Editing an antibody Fv against a Dinghuibacter protein

The target is a T9SS type A sorting domain-containing protein from Dinghuibacter, or possibly one domain of it.

Target sequence: MAPHRLYAQTSPLPNPDESEKVVKVYPVPAVTFVNFEFQKDYDKSNSLVIYNFIGKKVYETVSMPAKLTLNVSDYYRGLYIYQVRNKTGEIIDSGKFLVTK

Starting Fv, numbered sequentially along each chain: VH: QVQLQQPGAELVKPGASVKLSCKASGYTFTDYWMHWVKQRPGHGLEWIGEINPNTGTKNYNEKIQKKATLTADKSSSTAFMQLSSLTSEDSAVYYCARLGLNPALDVWGAGTTVTVSS VL: DILLTQSPAILSVSPGERVSFSCRASQSEYNFLHWYQQRTNGSPRLLIKYDSILQSGIPSRFSGSGSGTDFTLSINSVESEDIANYYCQQLSVNFATFGSGTKLEIK

A model of the two together, with the target as the first chain:
């Protein structure tokens, strides 16, 4: 992610393209747990899918809580892809997280 | 069937800007990160950056002078890279590549050859 | 930051010989590498992902191994179509790094 500026600044200066991220994922890297926490636009019907290094779903839920804490202690170390979708299947957030040991 | 289509060549003058396109087909464009890679003649591959076409999140290679601005248009399934303030050092082939869900760059465009010439 | 060092810069072998490409990472934190082939005037293509997993459609003569900081791509019987540059790559959450490449030549 690009670094945040020293202080929050809104208009009147034009902003660069802003991210549509609605879920904060932490810590990065994760050792035992990773959290998926909605920052805005939470809906209980949102789903989460996580893919591992061979593209296999290793986690899936169709009703994630506003803050989901996932135990990743049994996950292989490496880079994972996550996708958050609304009830119509449209992606509302996605990204990457890293598991280390 | 999964394809990334790039124009073959762009001829530009020093100091100008150019906007390179990468049109995705055969898959859901917004499900996958898009990466951009530079290769100068006789050199290896140099990572420029990545964009998430769904969220607009961008990450750039901090080890090189920033020349690139990445954007994506969901409606046309097209990723763009604008290169600014061009010099002869920017003459290169520029590839787009899709990050698969088992994250590796599994699909590559054919590349756009940018020639900066007075 | 991970630096990927590939050596040697050029490998020259005869058809049918086994060849190995070396990639060394400066840190062992991420022990997963991808390997790409780029033929002359071609775009790169993915060969091996996550150290040792063969990408679909890649001939079985290609294999990958390694862990920690030392990684190897191997071709067990080199064919003329294998003339190319070979690159290792590491990916993380917000950056990626390519090795310098090794050129394979066939005599």
């Amino acid at each position: 992610m690009a670094p945040h500026r020293l202080y929050a600044q809104t208009s009147p200066l034009p902003n660069p393209d802003e991210s549509e991220k609605v879920v904060k994922v932490y810590p990065v890297p994760a050792v035992t747990f990773v959290n998926f926490e909605f920052q805005k636009d939470y809906d209980k019907s949102n789903s989460l899918v996580i893919y591992n290094f061979i593209g296999k779903k290793v986690y899936e839920t169709v009703s994630m809580p506003a803050k989901l804490t996932l135990n990743v202690s049994d996950y292989y170390r490496g880079l994972y892809i996550y996708q958050v979708r609304n009830k119509t299947g449209e992606i509302i957030d996605s990204g990457k997280f890293l598991v280390t040991k | 069937q999964v394809q990334l289509q790039q124009p073959g060549a762009e001829l530009v003058k020093p100091g100008a800007s150019v906007k390179l396109s990468c049109k995705a087909s055969g898959y859901t464009f917004t499900d996958y990160w898009m990466h951009w890679v530079k290769q100068r003649p006789g050199h290896g591959l140099e990572w420029i950056g990545e964009i998430n076409p769904n969220t607009g999140t961008k990450n750039y290679n901090e080890k090189i002078q920033k020349k690139a601005t990445l954007t994506a248009d969901k409606s046309s399934s097209t990723a763009f890279m604008q290169l600014s303030s061009l010099t002869s050092e920017d003459s290169a082939v520029y590839y787009c590549a899709r990050l698969g869900l088992n994250p590796a760059l599994d699909v590559w465009g054919a590349g756009t050859t940018v020639t900066v010439s007075s | 930051d991970i630096l990927l060092t590939q050596s040697p810069a050029i490998l020259s072998v005869s058809p049918g010989e086994r060849v190995s490409f070396s990639c060394r990472a400066s840190q062992s934190e991420y022990n997963f590498l991808h390997w790409y082939q780029q033929r002359t005037n071609g775009s790169p293509r993915l060969l091996i992902k996550y150290d040792s997993i063969l990408q679909s459609g890649i001939p079985s003569r290609f294999s990958g191994s390694g862990s920690g900081t030392d990684f190897t791509l191997s071709i067990n019987s080199v064919e003329s179509e294998d003339i190319a540059n070979y690159y290792c790559q590491q990916l993380s959450v917000n950056f990626a790094t390519f090795g310098s490449g090794t050129k394979l030549e066939i005599k």

All structures and effects here come from a prediction model, and real binding may differ.

Step 1 makes the edits VL Phe32Trp and VL Val93Ala. Phe32 rests on the target's Arg77 and Gly78 (antibody residues are marked VH or VL when introduced, and their partners are the target's). Val93 lies against Lys96 and Phe97, and its backbone hydrogen-bonds to Lys96. Computed binding goes down sharply, with no reliable placement of the Fv. The larger ring may crowd its site, or alanine may leave a gap. The starting design remains the incumbent, the best so far.

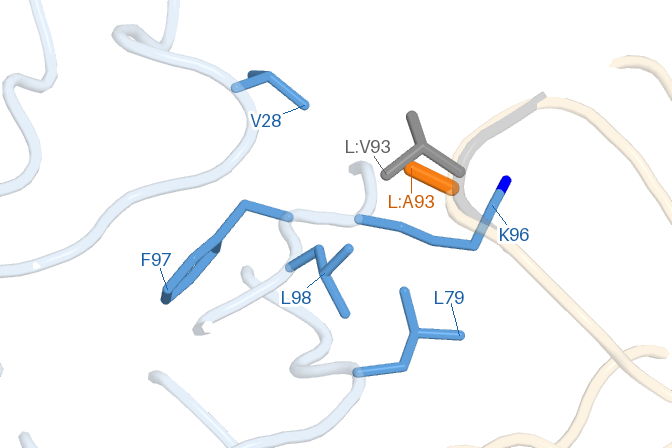
VL Val93Ala near target Lys96, Phe97 and Leu98, with the old side chain gray, the new one orange and the target blue. Only one of the repeated predictions is pictured each time, with dashes for its possible hydrogen bonds; a bond that most other predictions lack is treated as absent in the text.

Step 2 pairs VL Tyr30Gln with VL Ser92Arg. Tyr30 leans on Leu98, while Ser92 only grazes Leu79, Lys96 and Leu98. Computed binding goes far down, and the model cannot settle on a complex. A long, positive arginine may fit poorly between leucines and a lysine, though the two edits cannot be separated.

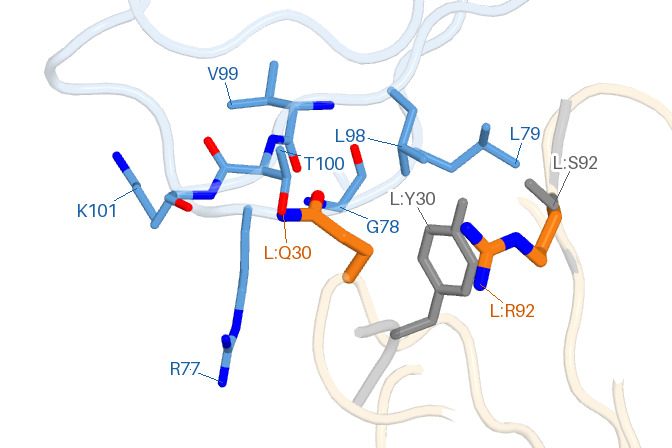
VL Tyr30Gln and VL Ser92Arg with target Arg77, Leu79 and Leu98.

Step 3 combines VH Leu101Gln, VL Tyr50Trp and VL Ser92Glu. Leu101 covers Tyr51 and Ile81, Tyr50 meets Phe53 and hydrogen-bonds to the Leu79 backbone, and Ser92 makes its light contacts. Computed binding again goes down steeply, leaving no trustworthy pose. The edits bring polar groups to hydrophobic surfaces and remove a tyrosine hydroxyl, any of which could be costly.

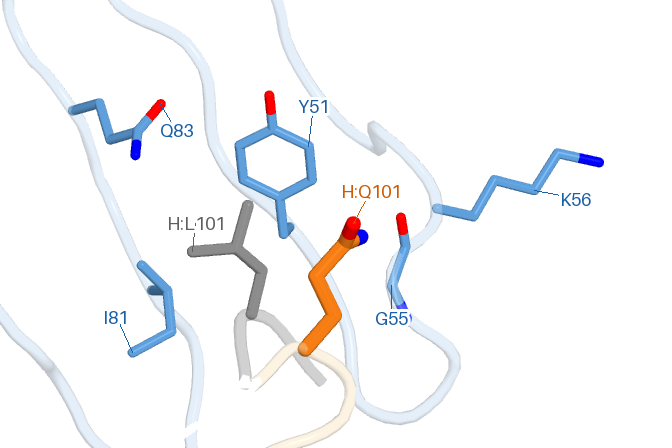
VH Leu101Gln beside target Tyr51, Ile81 and Gln83.

Step 4 tries VH Asp31Asn and VL Asn31Gly. Asp31 forms a salt bridge with Arg85, bonds to Gln83 through its backbone and touches Ile91. VL Asn31 just brushes Arg77. Computed binding goes up, and this design becomes the incumbent. The new VH asparagine keeps only the Ile91 contact, and the glycine still brushes Arg77. These contacts do not explain the gain, but the salt bridge appears dispensable.

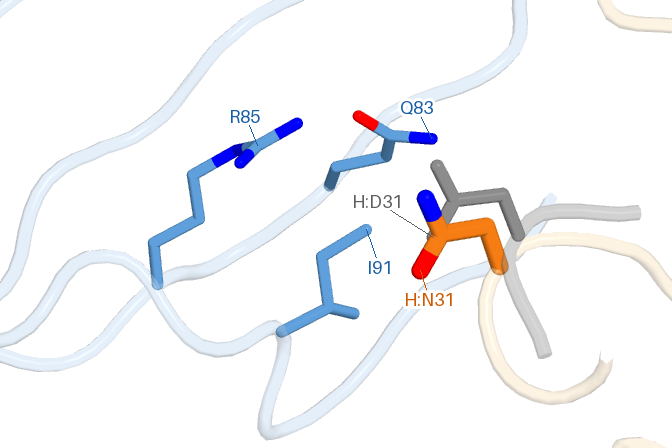
VH Asp31Asn with target Gln83, Arg85 and Ile91.

Step 5 introduces VH Thr55Leu and VH Asn102Tyr. Thr55 sits against Asp93 with its backbone bonded to Ser19, and Asn102 rests on Ile54. The result is a large drop in computed binding, with no dependable pose. Both replacements are bigger and more hydrophobic, so crowding is plausible, and leucine offers an aspartate no polar partner.

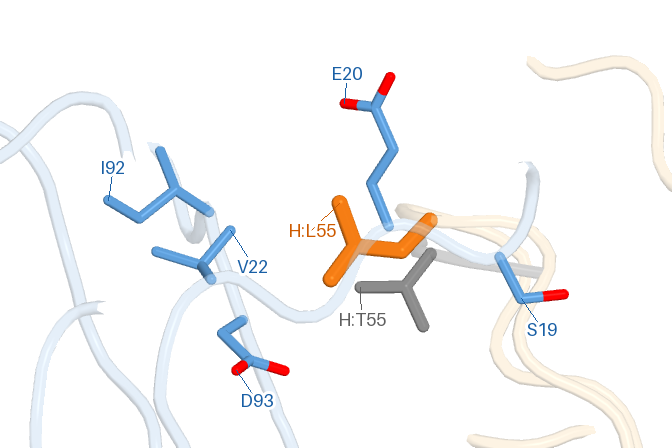
VH Thr55Leu among target Ser19, Glu20 and Asp93.

In step 6 the edits are VH Trp33Arg and VL Leu91Gln. Trp33 lies over Gly95 and hydrogen-bonds to the Ser94 backbone, while Leu91 presses on Leu79. Computed binding goes down heavily, and the Fv finds no convincing position. Glycine leaves a strand's backbone exposed for a flat ring to cover, which arginine probably does poorly. Glutamine also gives up a leucine-to-leucine contact.

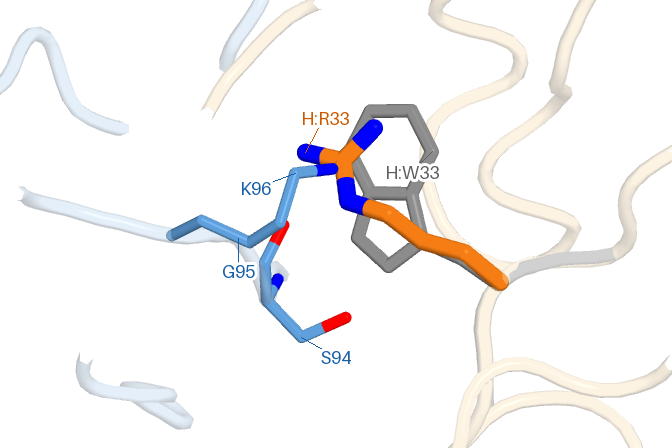
VH Trp33Arg next to target Ser94, Gly95 and Lys96.

Step 7 makes VH Thr57Ser and VH Asn102Ser. In the incumbent, Thr57 touches Lys21 and Asn102 touches Ile54. Computed binding goes up, and both serines are carried forward. Ser57 lightly meets Asp17 and Glu20, Ser102 keeps the Ile54 contact, and VH Thr55 now reaches Glu20. Smaller polar side chains may let these loops settle more comfortably, though neither edit can claim the gain alone.

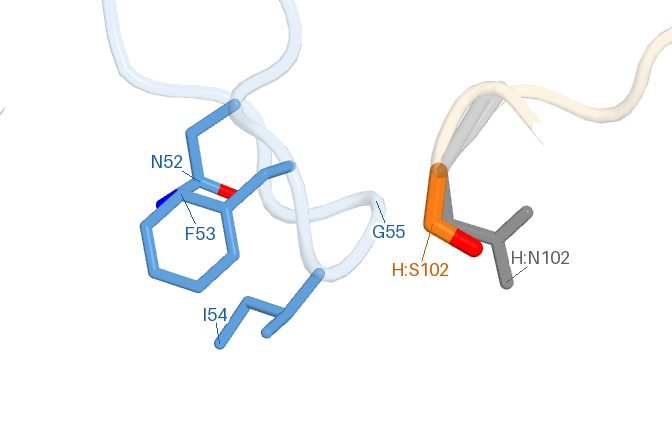
VH Asn102Ser beside target Phe53, Ile54 and Gly55.

Step 8 groups VH Trp33Tyr, VH Leu99Gln and VH Ser102Leu. Trp33 holds Ser94 and Gly95, Leu99 lies along Lys96, and Ser102 meets Ile54. Computed binding goes down by a wide margin, without a credible complex. Leucine at 102 may be too bulky, as tyrosine may have been, but the smaller ring at 33 and the polar residue at 99 are also suspects.

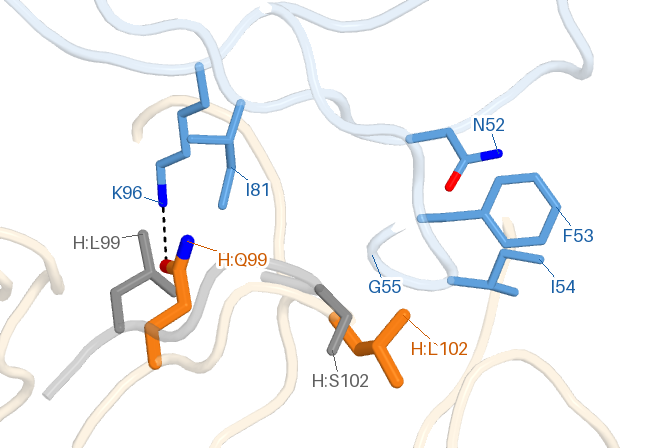
VH Ser102Leu and VH Leu99Gln with target Ile54, Ile81 and Lys96.

Step 9 tests VH Lys58Asn with VH Pro103Phe. Lys58 hardly reaches Asp17, whereas Pro103 nestles against Leu79 and Ile81. Computed binding goes far down, and the placement becomes uncertain. Phenylalanine suits those hydrophobic neighbours chemically but may be too large for the space. Losing a positive charge near Asp17 could contribute.

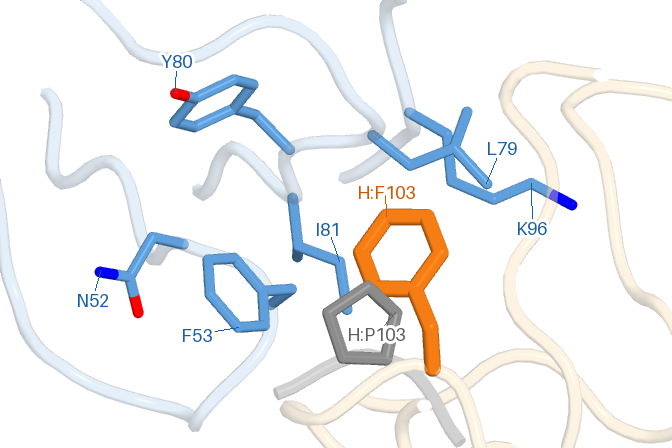
VH Pro103Phe near target Leu79, Ile81 and Lys96.

Step 10 brings VH Pro103Ala and VL Phe32Tyr. Pro103 contacts Leu79 and Ile81, and Phe32 contacts Arg77 and Gly78. Computed binding holds about level, so the incumbent stays. Both new residues keep those partners, and the tyrosine adds a hydrogen bond to the Arg77 backbone. VH Leu99 also reaches Ile81, and VH Ser102 reaches Phe53. Position 103 seems to accept a small side chain other than proline, and extra contacts need not bring a net gain.

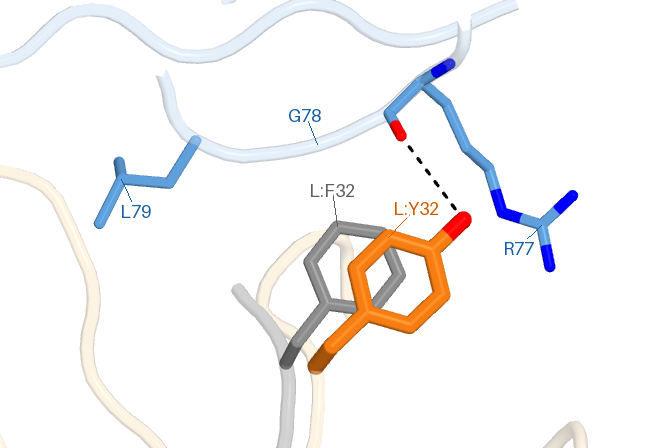
VL Phe32Tyr with target Arg77, Gly78 and Leu79.

Step 11 combines VH Asn54Tyr, VL Tyr30Lys and VL Phe32Val. Asn54 bonds to the Ile91 backbone and touches Ile92, Tyr30 lies on Pro29 and Leu98, and Phe32 covers Arg77 and Gly78. Computed binding goes up, making this the incumbent. Tyr54 spreads over Glu90 and Ile92, Lys30 only skims Leu98, and Val32 meets Gly78 and Leu79. In VH, Trp33 gains packing on Ser94, Pro103 reaches Lys96, Ser102 trades its Ile54 contact for a bond to the Phe53 backbone, and Asn52 loses its bond to the Ser94 backbone. The gain may come from this broader resettling. Since VL Tyr30 can be spared, Ser92Arg looks the likelier cause in step 2.

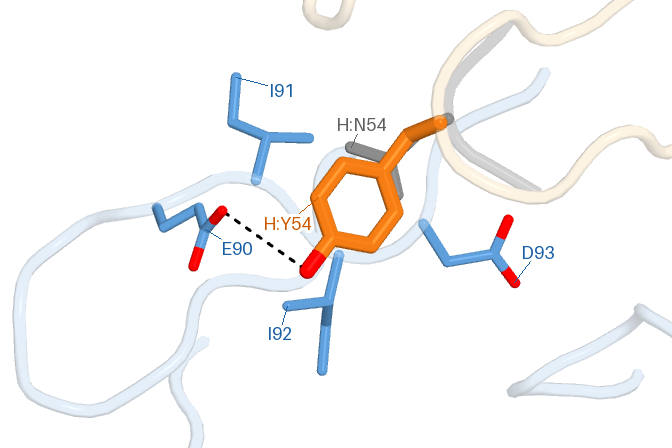
VH Asn54Tyr alongside target Glu90, Ile91 and Ile92.

Step 12 tries VH Ser57Asn and VL Val32Tyr. The Ser57 backbone now bonds to Glu20, and Val32 sits on Gly78 and Leu79. Computed binding goes down sharply. Tyr32 adds bonds to the backbones of both its partners, but Asn57 makes only glancing contacts. In VH, Ser102 returns to Ile54 and loses its Phe53 bond, Trp33 loses its packing on Ser94, and Pro103 leaves Lys96. Tyr32 was tolerated in step 10, so either its new surroundings or Asn57 may be responsible.

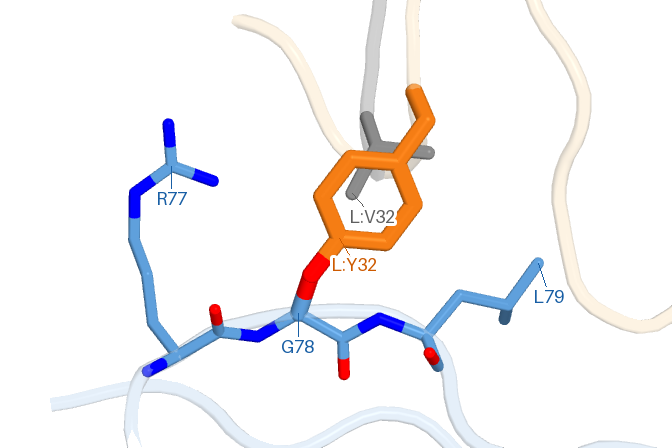
VL Val32Tyr against target Arg77, Gly78 and Leu79.

Step 13 pairs VH Trp33Thr with VL Ile53Met. Trp33 covers Ser94 and Gly95 and hydrogen-bonds to Ser94, while Ile53 rests on Phe53. Computed binding goes down a long way, and the Fv shifts on the target. Thr33 ends up faintly touching Arg77 and Thr100, and Met53 meets Phe53 and Ile54. VH Asn52 loses a bond to Asp93, and VH Ser102 its bond to Phe53. Removing the large ring plausibly releases an anchor, although methionine may play a part.

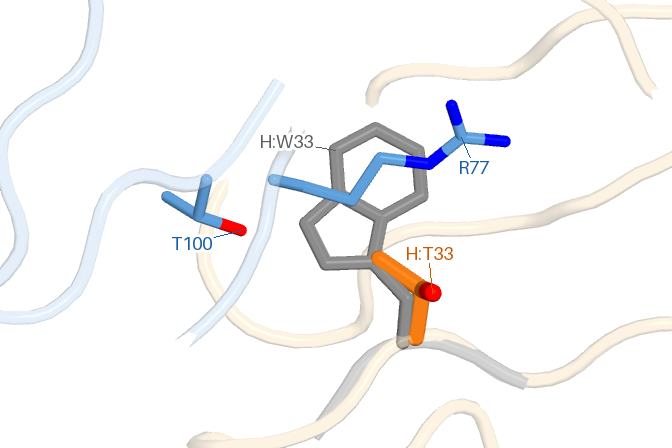
VH Trp33Thr with target Arg77 and Thr100.

Step 14 makes VH Lys58Thr and VH Ser102Asn. Lys58 by now touches Pro16 and forms a salt bridge with Glu20, and Ser102 bonds to the Phe53 backbone. Computed binding goes down. Thr58 hydrogen-bonds to Asp17 instead, Asn102 only grazes the stretch from Asn52 to Gly55, and VH Pro103 leaves Lys96. The new bond apparently does not repay the lost salt bridge and backbone bond.

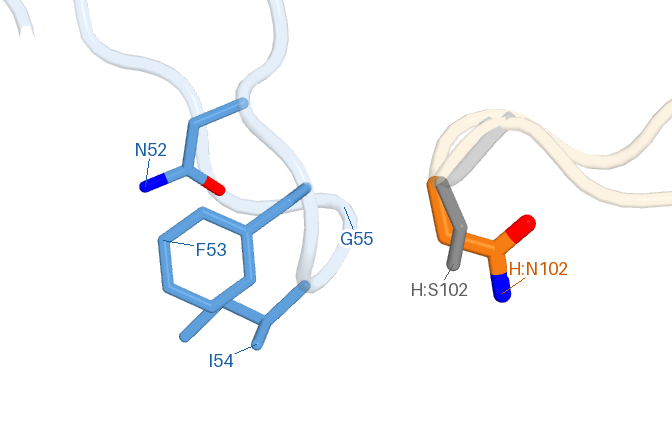
VH Ser102Asn near target Asn52, Phe53, Ile54 and Gly55.

Step 15 tests VH Tyr54Asn with VL Gly31Asp. Tyr54 lies on Glu90 and Ile92, and Gly31 just reaches Leu98. Here computed binding goes down. Asn54 regains its bond to Ile91, and VH Asn52 its bond to Ser94, while Asp31 brushes Arg77 and Leu98. Packing is lost between VH Trp33 and Ser94, VH Pro103 and Lys96, and VL Val32 and Gly78. This partly undoes step 11 and suggests that the tyrosine helps, though the aspartate could also account for the drop.

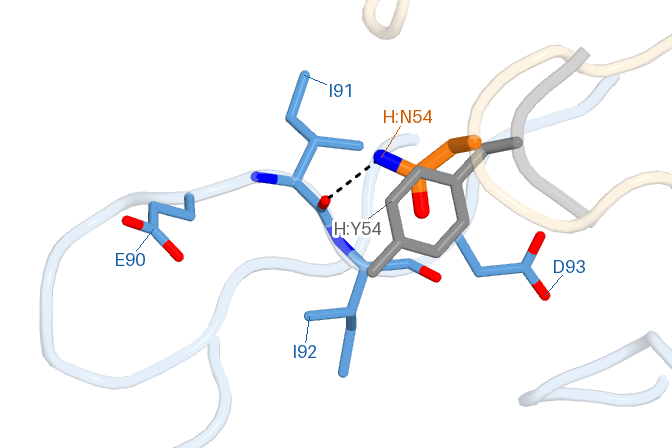
VH Tyr54Asn beside target Glu90, Ile91 and Ile92.

Step 16 introduces VH Leu99Asn and VL Ile53Lys. Leu99 runs along Lys96, and Ile53 leans on Phe53. Computed binding goes down steeply, and no reliable pose emerges. Both edits replace a hydrophobic contact with a polar or charged group. Lysine's stem is hydrocarbon, so leucine probably suits Lys96 better than either amide tried at 99.

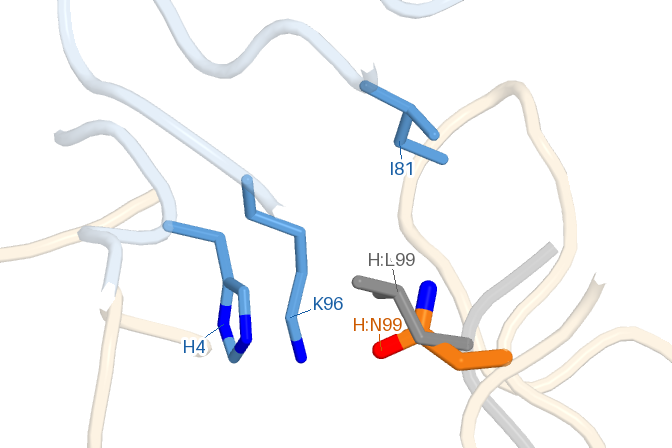
VH Leu99Asn with target Ile81 and Lys96.

Step 17 combines VH Trp33Tyr and VH Ser102Asn. Trp33 holds Ser94 and Gly95, and Ser102 bonds to the Phe53 backbone. Computed binding goes down. Tyr33 lies on Gly95 and Lys96 without bonding to Ser94, and Asn102 touches Phe53 and Ile54 without the backbone bond. In VH, Asn52 switches from Asp93 to Ser94, Tyr54 trades Glu90 for a bond to Ile91, and Pro103 leaves Lys96. The decline resembles step 14, so the shared Asn102 may explain much of it. The complex survives with Tyr33, which points toward the other edits in step 8.

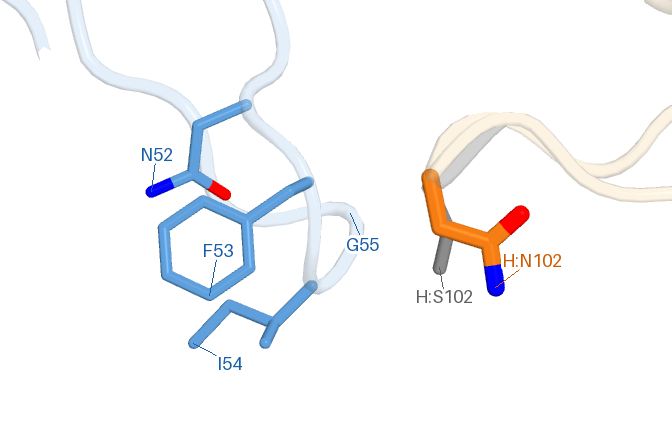
VH Ser102Asn with target Phe53, Ile54 and Gly55.

The best design is the incumbent from step 11, with a confidently modelled interface and computed binding far above the start. It carries VH Asp31Asn, Asn54Tyr, Thr57Ser and Asn102Ser, and VL Tyr30Lys, Asn31Gly and Phe32Val.

Final Fv: VH: QVQLQQPGAELVKPGASVKLSCKASGYTFTNYWMHWVKQRPGHGLEWIGEINPYTGSKNYNEKIQKKATLTADKSSSTAFMQLSSLTSEDSAVYYCARLGLSPALDVWGAGTTVTVSS VL: DILLTQSPAILSVSPGERVSFSCRASQSEKGVLHWYQQRTNGSPRLLIKYDSILQSGIPSRFSGSGSGTDFTLSINSVESEDIANYYCQQLSVNFATFGSGTKLEIK

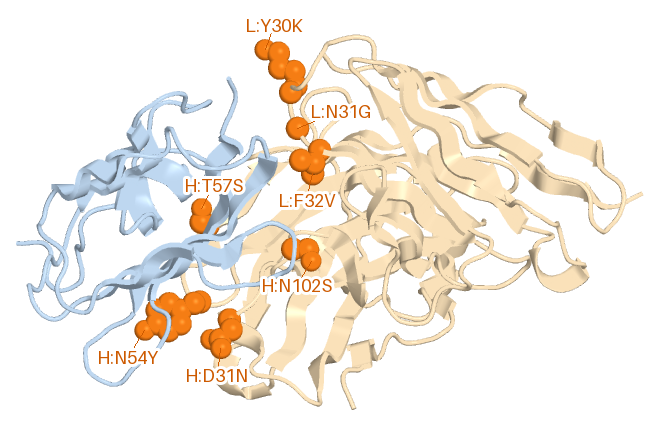
The final complex, with the target pale blue, the Fv pale orange and the side chains changed from the start as orange spheres.

The predictions favor a binder that covers the target's strands with well-fitted hydrophobic side chains. VH Trp33 supplies a broad ring and hydrogen bonds at Ser94 and Gly95, and VH Tyr54 covers Glu90 and Ile92. VH Leu99 and Leu101 meet Lys96 and Tyr51, while a compact residue at VH 103 fits against Leu79 and Ile81. VL Val32, Tyr50, Ile53 and Leu91 cover Leu79 and Phe53, and VL Val93 lies on Val28, Phe97 and Leu98.

Among polar residues, the favored design has small serines at VH 57 and 102, bonding to Glu20 and the Phe53 backbone. It also pairs VH Lys58 with Glu20, VH Asn52 with Asp93, and VH Glu50, which no step changes, with Lys96.

Every step changes several residues, so the cautions are inferences. The predictions argue against replacing VH Trp33, putting bulk at VH 102 or 103, placing a charge at VL 92, or making the hydrophobic contacts polar. An added hydrogen bond is not enough when the surrounding fit suffers.